The target was the DRTGG domain-containing protein from Desulfoluna.

Target sequence: MKLADIVNVLDAKLLAGEQHLDREFEICRGSDLMSDILAYFADGGVVLTGLPTLQAVRTAAVSGVGGLVFVRGKQPSGDVVALARKEEIPLMMTSLSMFVACGRLYSSGMAGHNGER

Starting minibinder: NPLEEEFRHIVRRLQQYFEEDAALYQEKLRAAEENGDEEAEEEARRQLRDLYRWFPDLLAAALERYRREEAQQ

In silico complex, binder last:
Amino acid sequence: MKLADIVNVLDAKLLAGEQHLDREFEICRGSDLMSDILAYFADGGVVLTGLPTLQAVRTAAVSGVGGLVFVRGKQPSGDVVALARKEEIPLMMTSLSMFVACGRLYSSGMAGHNGER
Amino acid sequence: NPLEEEFRHIVRRLQQYFEEDAALYQEKLRAAEENGDEEAEEEARRQLRDLYRWFPDLLAAALERYRREEAQQ
């Protein structure tokens, strides 16, 4: 799926990464545990989290995450968005819950860790 | 060894982020105390506590990633 398709499927607001709307993704995972994101990295994939924090973006950058979604409508602070731009990580927010957001992406053809479906 | 090099690079990035964020939050704390802004002071203290938990957790995760990838070779 392209970033633009993910934004539409999630009814999301794109906060950073407008220049990457054609970036393609196959892998997705949801986690609120930063250590699991790094340990079981989504190399070039999408990560969904309910924690709109600086540490989430730092973790994504170190882990090789290709796109980041903040769920449950929580607005990140300006410094979080600025860091996502600096790290060139597309950043979205959606009002959807983790389960619904992950479910929509799964139903659209995205796969879990190591391509599992 | 490429796997060891990746691991060391991840650790260096985590250390750099820790140092940058610690300096940022310590300065926010100093400014909040100087201005008597109790709300900003509590936020900066929370950010420091969260950072001190985050850093060792991520170091452990980096080691776990390295060991798992090494076992797959």

Every structure and binding outcome described here was computed, and none was measured in an experiment.

## Trial 1: Leu14Glu

Of the starting design, which served as the first reference, and its Leu14Glu variant, the reference was predicted to be the far better binder. Leu14, on the binder's first helix, had rested against the target's Val62. With glutamate there, no reliable bound arrangement emerged, probably because a charged group is costly to bury against a hydrophobic side chain. Leucine stayed.

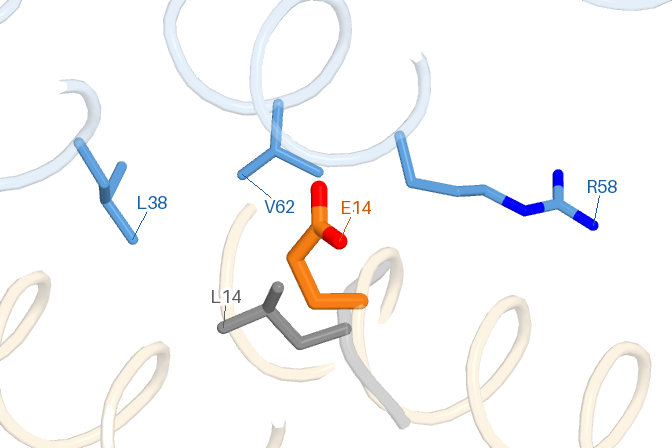
Leu14Glu laid onto the earlier pose near target Leu38, Arg58 and Val62, with the old side chain gray, the new one orange and target residues blue. Only one of the repeated predictions is pictured each time, with dashes for its possible hydrogen bonds; only those that persist from model to model count as bonds in the text.

## Trial 2: Tyr25Trp/Ala61Met

Tyr25Trp/Ala61Met was a large predicted regression from the reference. The binder's Tyr25 had only grazed target Leu54, while its Ala61, on the second helix, sat against target Ser35, Leu38 and Ala39. The variant could not be placed on the target with confidence and was dropped. Crowding at the alanine's snug site was a plausible cause, though either enlargement could have been responsible.

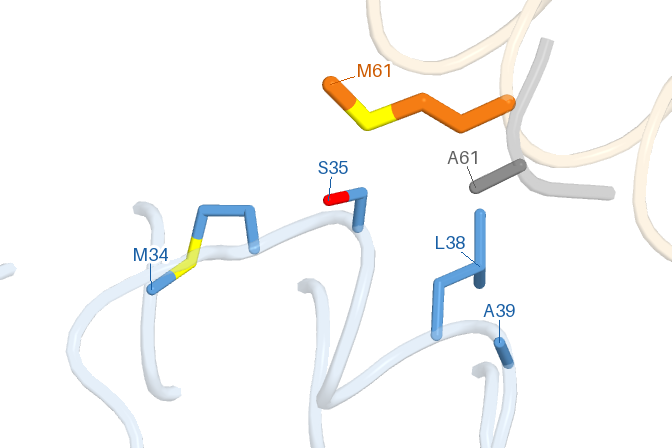
Ala61Met beside target Met34, Ser35, Leu38 and Ala39.

## Trial 3: Leu58Met/Glu64Val

Leu58Met/Glu64Val was predicted to strengthen binding. On the binder's second helix, Met58 kept leucine's contacts with target Met34 and Leu38 and reached Thr59 in place of Ser35. Val64 gave up glutamate's hydrogen bond to target Tyr40 and lay against both that residue and Ala39. A flexible methionine and a nonpolar valine may each have suited this largely hydrophobic surface, but their contributions were not separated. The variant became the reference.

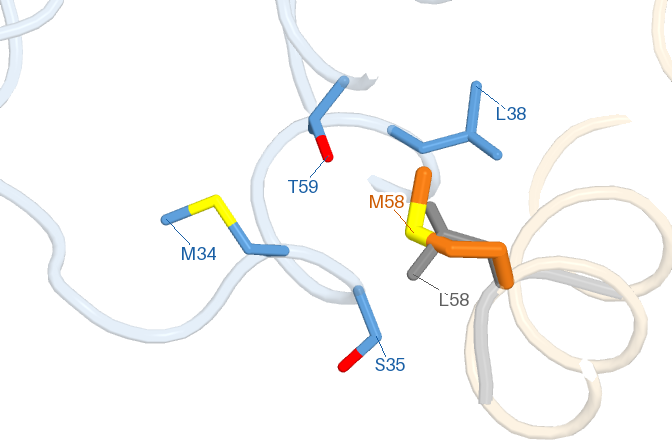
Leu58Met among target Met34, Ser35, Leu38 and Thr59.

## Trial 4: Met58Leu/Arg68Phe

The Met58Leu/Arg68Phe variant was expected to bind more weakly than the reference. Restoring the binder's leucine traded target Thr59 for Ser35 again. Phe68 still touched target Tyr40 but could not make arginine's hydrogen bond to the backbone of target Ala39. Either change might have accounted for the decline, and neither was kept.

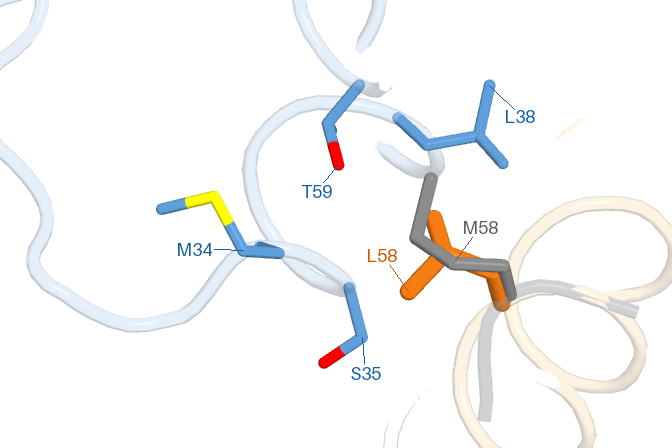
Met58Leu with target Met34, Ser35, Leu38 and Thr59.

## Trial 5: Leu24Met/Arg68Lys

With Leu24Met/Arg68Lys, the binder was modelled to bind about equally well. Its residue 24 only brushed target Leu54, whether leucine or methionine. Lys68 stayed against target Tyr40 but lost the hydrogen bond to target Ala39. That bond therefore seemed dispensable, which made its loss a weak explanation for the previous trial. The reference stood.

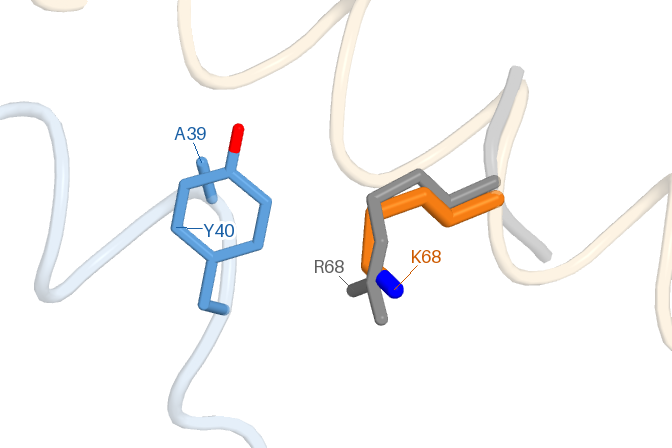
Arg68Lys next to target Ala39 and Tyr40.

## Trial 6: Glu69Lys

The bottom line on Glu69Lys was that predicted binding was essentially unaffected. Neither side chain at this position on the binder's second helix made lasting contact with the target, which probably explained why reversing the charge mattered so little. The binder's Arg65 stopped leaning on target Leu38, at no evident cost. The substitution was not adopted.

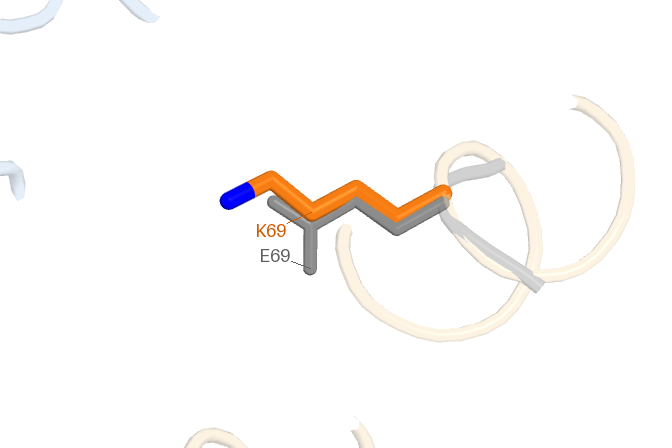
Glu69Lys, with no target residue close enough to be drawn.

## Trial 7: Glu20Asn/Val64Met

Between the reference and the Glu20Asn/Val64Met variant, the better predicted binder was the reference. Neutral Asn20 lost the salt bridge that the binder's glutamate had made with target Arg58. Met64 touched target Ala39 and Tyr40, just as valine had. Elsewhere, binder Met58 picked up target Ser35, and binder Glu6 came near the similarly charged target Asp43. The lost bridge, the longer side chain at 64 and this repulsion were all possible contributors, and the pair was discarded.

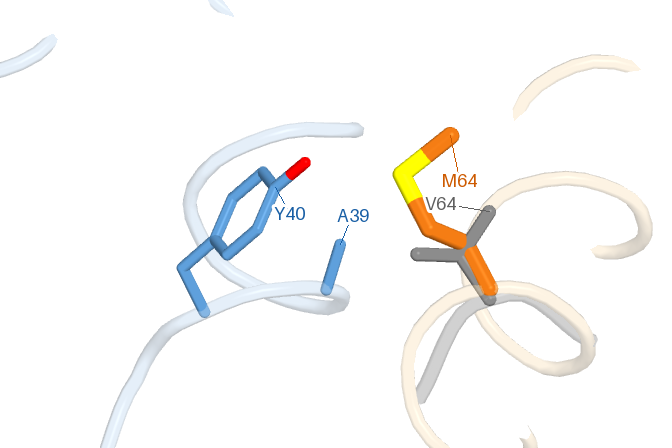
Val64Met against target Ala39 and Tyr40.

## Trial 8: Glu20Asp/Arg65Ala

Glu20Asp/Arg65Ala marked a steep computed regression. The binder's shorter Asp20 no longer held target Arg58. Its Arg65 had lain along target Leu38 and Ala39, hydrogen-bonded to the Leu38 backbone and formed a salt bridge with target Asp43, whereas alanine retained only the Ala39 contact.

The whole binder shifted. Its Tyr17 gained contacts with target Ala61 and Glu87, but its Ile10 left target Leu38 and Val62, and its Arg13 lost a hydrogen bond to the target's Ala61 backbone. This suggested that Arg65 helped hold the pose, although it was not changed alone. The reference was retained.

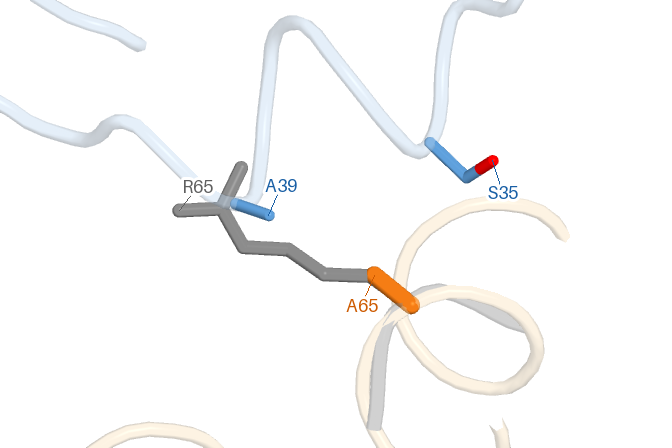
Arg65Ala near target Ser35 and Ala39, with the old binder laid onto the new pose.

## Trial 9: His9Trp/Glu38Pro

The calculations predicted stronger binding for His9Trp/Glu38Pro. The binder's His9 had made no consistent contact, while the larger tryptophan reached target Val62. Binder residue 38 stayed clear of the target as either glutamate or proline, so any effect there was presumably indirect.

The interface also rearranged. Binder Tyr25 gained a hydrogen bond to target Gln55, and binder Leu51 settled against the same residue. Meanwhile, binder Arg13 and Leu14 slipped off target Val62, and Arg13 lost its bond to the target's Ala61 backbone. Neither substitution could be credited alone, and both went into the new reference.

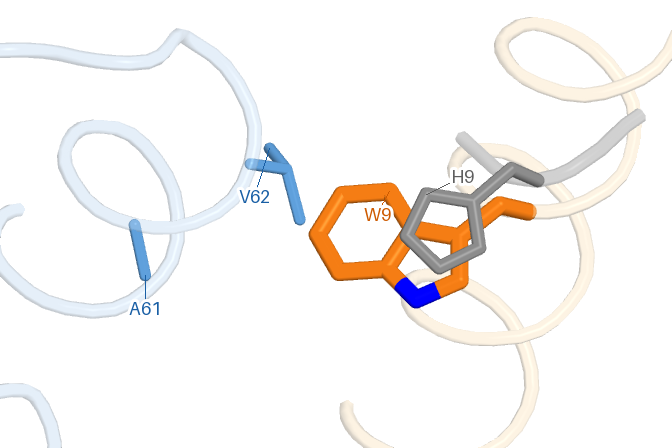
His9Trp beside target Ala61 and Val62.

## Trial 10: Trp9Phe/Met58Gln

The Trp9Phe/Met58Gln variant was expected to bind on par with the reference. The binder's Phe9 lost hold of target Val62, casting doubt on the importance of tryptophan's contact. Gln58, flexible and close to methionine in size, kept target Met34 and Leu38 and hydrogen-bonded to target Thr59. That bond may have offset losses elsewhere, including binder Ile10's contact with target Leu38. The reference did not change.

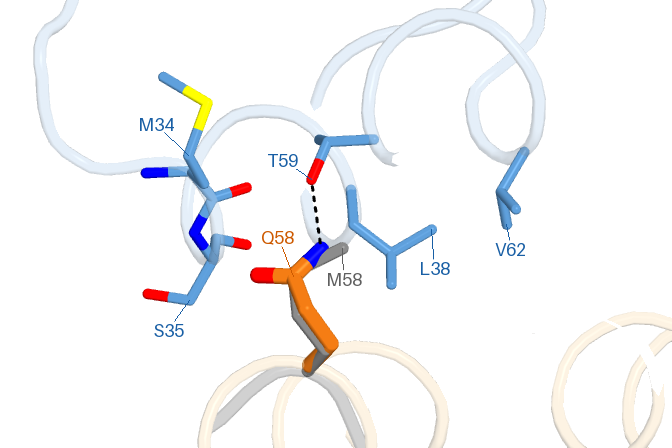
Met58Gln among target Met34, Ser35, Leu38, Thr59 and Val62.

## Trial 11: Tyr17Gly

Once Tyr17Gly was made, the binder was predicted to bind better. The tyrosine, on its first helix, had lain against target Arg58 and Val62, while glycine only skimmed Arg58. Binder Arg13 regained target Val62 and binder Asp21 met target Leu54, although binder Arg65 lost a hydrogen bond to the target's Ser63 backbone.

Glycine usually destabilizes a helix, so the gain was surprising. Removing the bulky ring may have let neighboring side chains settle more closely onto the target. This variant became the reference.

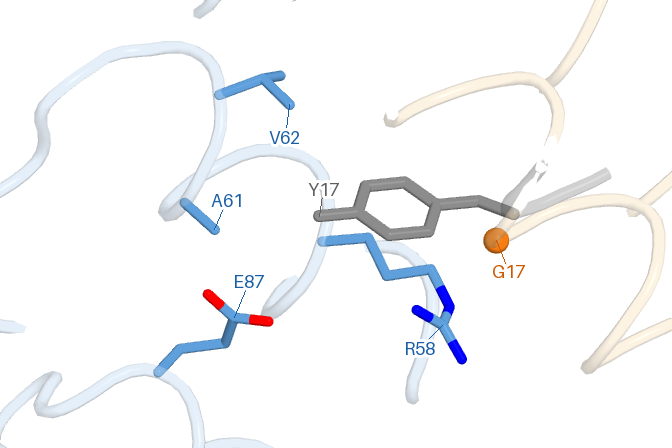
Tyr17Gly near target Arg58, Ala61, Val62 and Glu87.

## Trial 12: Glu20Trp

The verdict on Glu20Trp was no real change in predicted binding. The binder's salt bridge from this position to target Arg58 gave way to a glancing contact. The bridge thus appeared optional, perhaps because binder Asp21 also paired with that arginine. In hindsight, this pointed toward the substitutions at 64 and 65 in trials 7 and 8, though those were made in an earlier reference. Glutamate was kept.

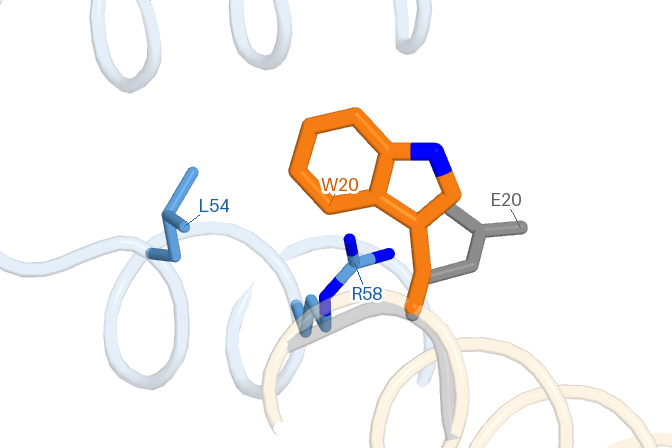
Glu20Trp beside target Leu54 and Arg58.

## Trial 13: Arg13Phe

Neither the reference nor the Arg13Phe variant was clearly the better predicted binder. The binder's Arg13 had touched target Val62 and formed a salt bridge with target Glu87. Phenylalanine spread across target Arg58, Ala61, Val62 and Glu87, while binder Tyr25 lost touch with target Leu54. Broader packing may have roughly balanced the lost charge pair. Arginine remained.

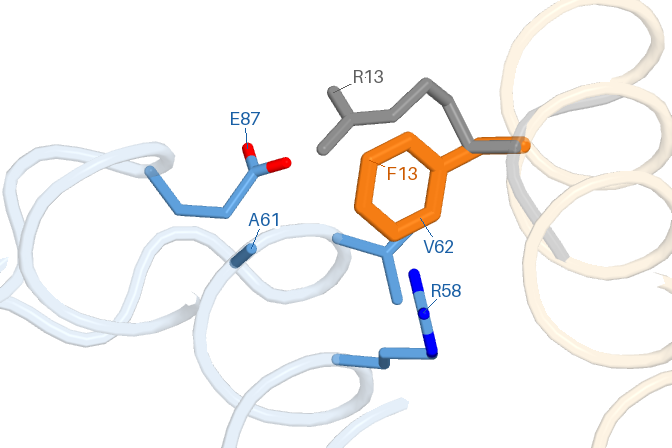
Arg13Phe against target Arg58, Ala61, Val62 and Glu87.

## Trial 14: Met58Phe

Met58Phe represented a major regression in predicted binding and was rejected. The binder's new ring kept target Met34 and Thr59 and added Ser35 and Gln55, but lost target Leu38. Binder Ile10 also left that leucine, and binder Asp21 and Tyr25 lost their hydrogen bonds to target Gln55. A new salt bridge from binder Lys28 to target Asp79 did not compensate.

Leucine, methionine and glutamine had all reached target Leu38 from this position. The rigid ring probably fitted less well and disturbed the first helix's contacts too.

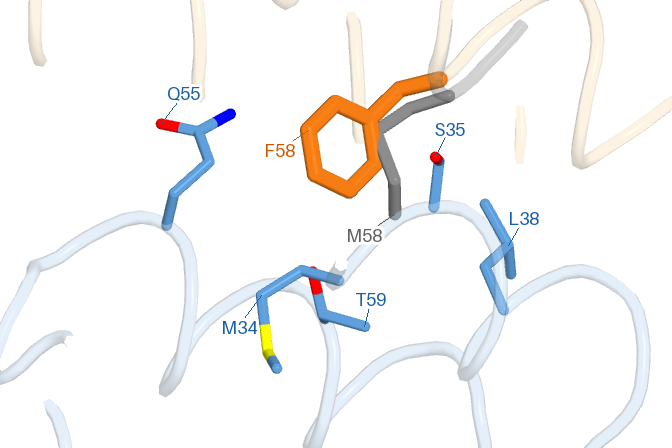
Met58Phe among target Met34, Ser35, Leu38, Gln55 and Thr59.

## Trial 15: Arg13Leu/Glu20Arg

Arg13Leu/Glu20Arg was predicted to leave binding about the same. The binder's Leu13 kept target Val62 but lost the salt bridge to target Glu87. Its Arg20 replaced another salt bridge with a positive charge near target Arg58 and Lys86, and its Trp9 and Ile10 came off target Val62. The contacts did not explain why so many apparent losses were tolerated. The reference stayed in place.

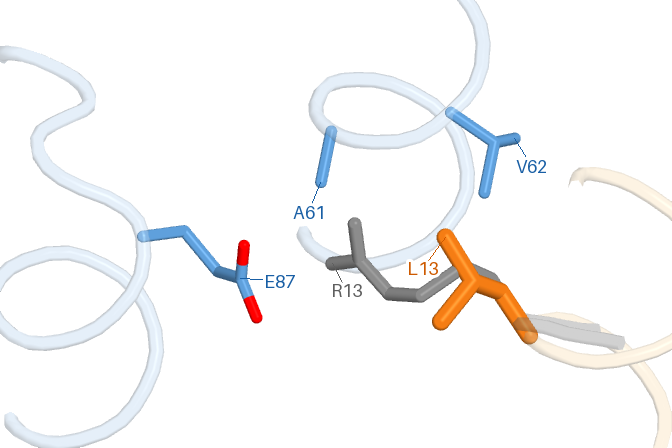
Arg13Leu near target Ala61, Val62 and Glu87.

## Trial 16: Trp9Phe/Glu41Ala

Binding comparable to the reference's was expected for Trp9Phe/Glu41Ala. The binder's Phe9 again failed to hold target Val62, while its Arg13 gained a contact with target Ala61. Binder residue 41 lay away from the interface in both forms. As in trial 10, tryptophan's contact looked expendable. Neither substitution was carried forward.

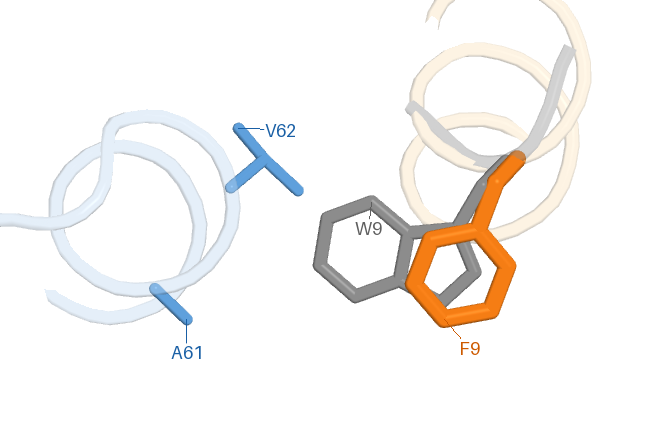
Trp9Phe beside target Ala61 and Val62.

## Trial 17: Glu41Ala/Arg53Gln

With Glu41Ala/Arg53Gln in place, the binder was computed to bind about as well as before. Both positions were on its second helix, and neither engaged the target consistently before or after, so removing their charges probably had little to disrupt. Binder Tyr25 lost contact with target Leu54 without apparent penalty. The reference was unchanged.

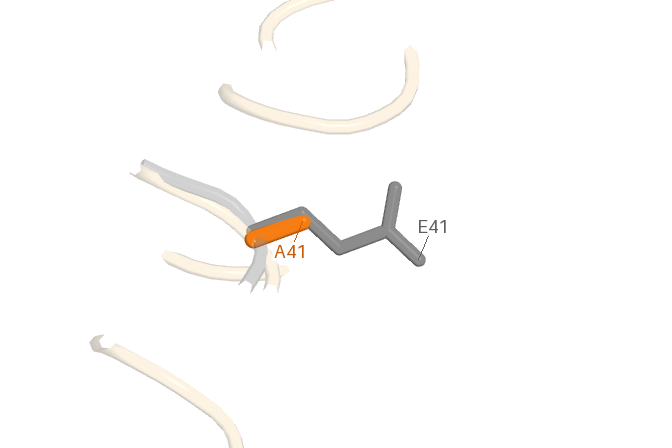
Glu41Ala, with no target residue near enough to be shown.

## Trial 18: Ala62Tyr/Arg68Lys

The net result of Ala62Tyr/Arg68Lys was poorer predicted binding. The binder's Tyr62 pressed against target Leu38, which alanine had hardly reached, while binder Ile10 lost that leucine and binder Trp9 lost target Val62. Lys68 held neither of arginine's partners, target Ala39 and Tyr40. Since lysine had been tolerated in trial 5, crowding by the tyrosine was the likelier cause, though it was not isolated. The pair was set aside.

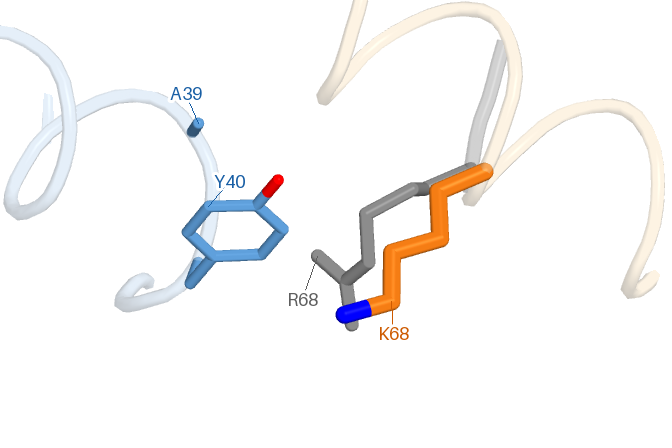
Arg68Lys near target Ala39 and Tyr40.

## Trial 19: Asp21Leu/Tyr25Thr

Of the reference and the Asp21Leu/Tyr25Thr variant, the reference was by far the better predicted binder. The binder's Asp21 had touched target Leu54, hydrogen-bonded to Gln55 and formed a salt bridge with Arg58. Leucine touched Leu54 and Gln55 but could make neither polar interaction. Thr25 lost tyrosine's contact with target Leu54 and its hydrogen bond to Gln55.

Binder Leu51 also left target Gln55, and binder Arg13 ended up near the positive target Arg58. Dismantling this polar network probably drove the decline, though the two substitutions could not be separated. Neither was kept.

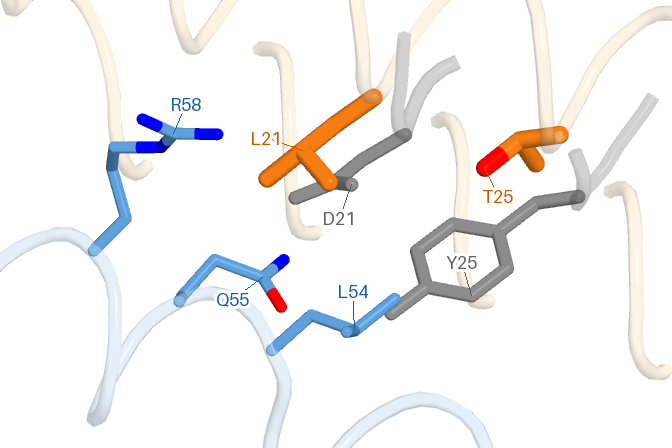
Asp21Leu/Tyr25Thr beside target Leu54, Gln55 and Arg58.

## What the predictions favor

The best design overall came from trial 11 and carried His9Trp/Tyr17Gly/Glu38Pro/Leu58Met/Glu64Val. It was predicted to bind far better than the starting design, with a confidently modelled interface.

Final minibinder: NPLEEEFRWIVRRLQQGFEEDAALYQEKLRAAEENGDPEAEEEARRQLRDLYRWFPDMLAAALVRYRREEAQQ

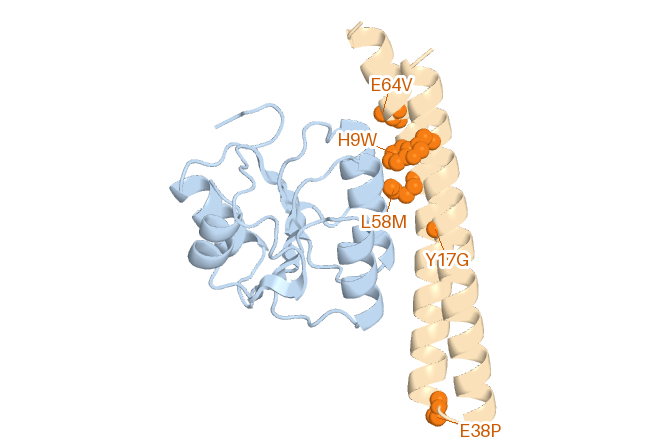
The whole final complex, with the target pale blue, the binder pale orange and side chains that differ from the start shown as orange spheres.

The predictions favored well-fitted nonpolar cover over the target's Met34, Leu38 and Val62. On the binder, that meant Ile10 and Leu14 against target Val62, and a flexible, medium-sized residue at 58, either methionine or glutamine, reaching target Met34, Leu38 and Thr59. Binder Trp54, never varied, lay across target Met34, Gln55 and Arg58 and hydrogen-bonded to Thr59. The best design also kept small residues at binder positions 61 and 62, placed Val64 against target Ala39 and Tyr40, and did better with glycine than tyrosine at 17.

Among polar contacts, the predictions favored keeping binder Asp21 and Tyr25 around target Gln55 and Arg58, and binder Arg65 on the backbone of target Leu38, although this evidence came from paired substitutions. The salt bridges from binder positions 13 and 20 appeared optional, and the changes tried at 24, 41, 53 and 69 made little difference.

The clearest things to avoid, according to the predictions, were a negative charge at binder position 14 and an aromatic ring at 58. Extra bulk at 61 or 62, and removing the polar side chains of Asp21, Tyr25 or Arg65, also looked risky.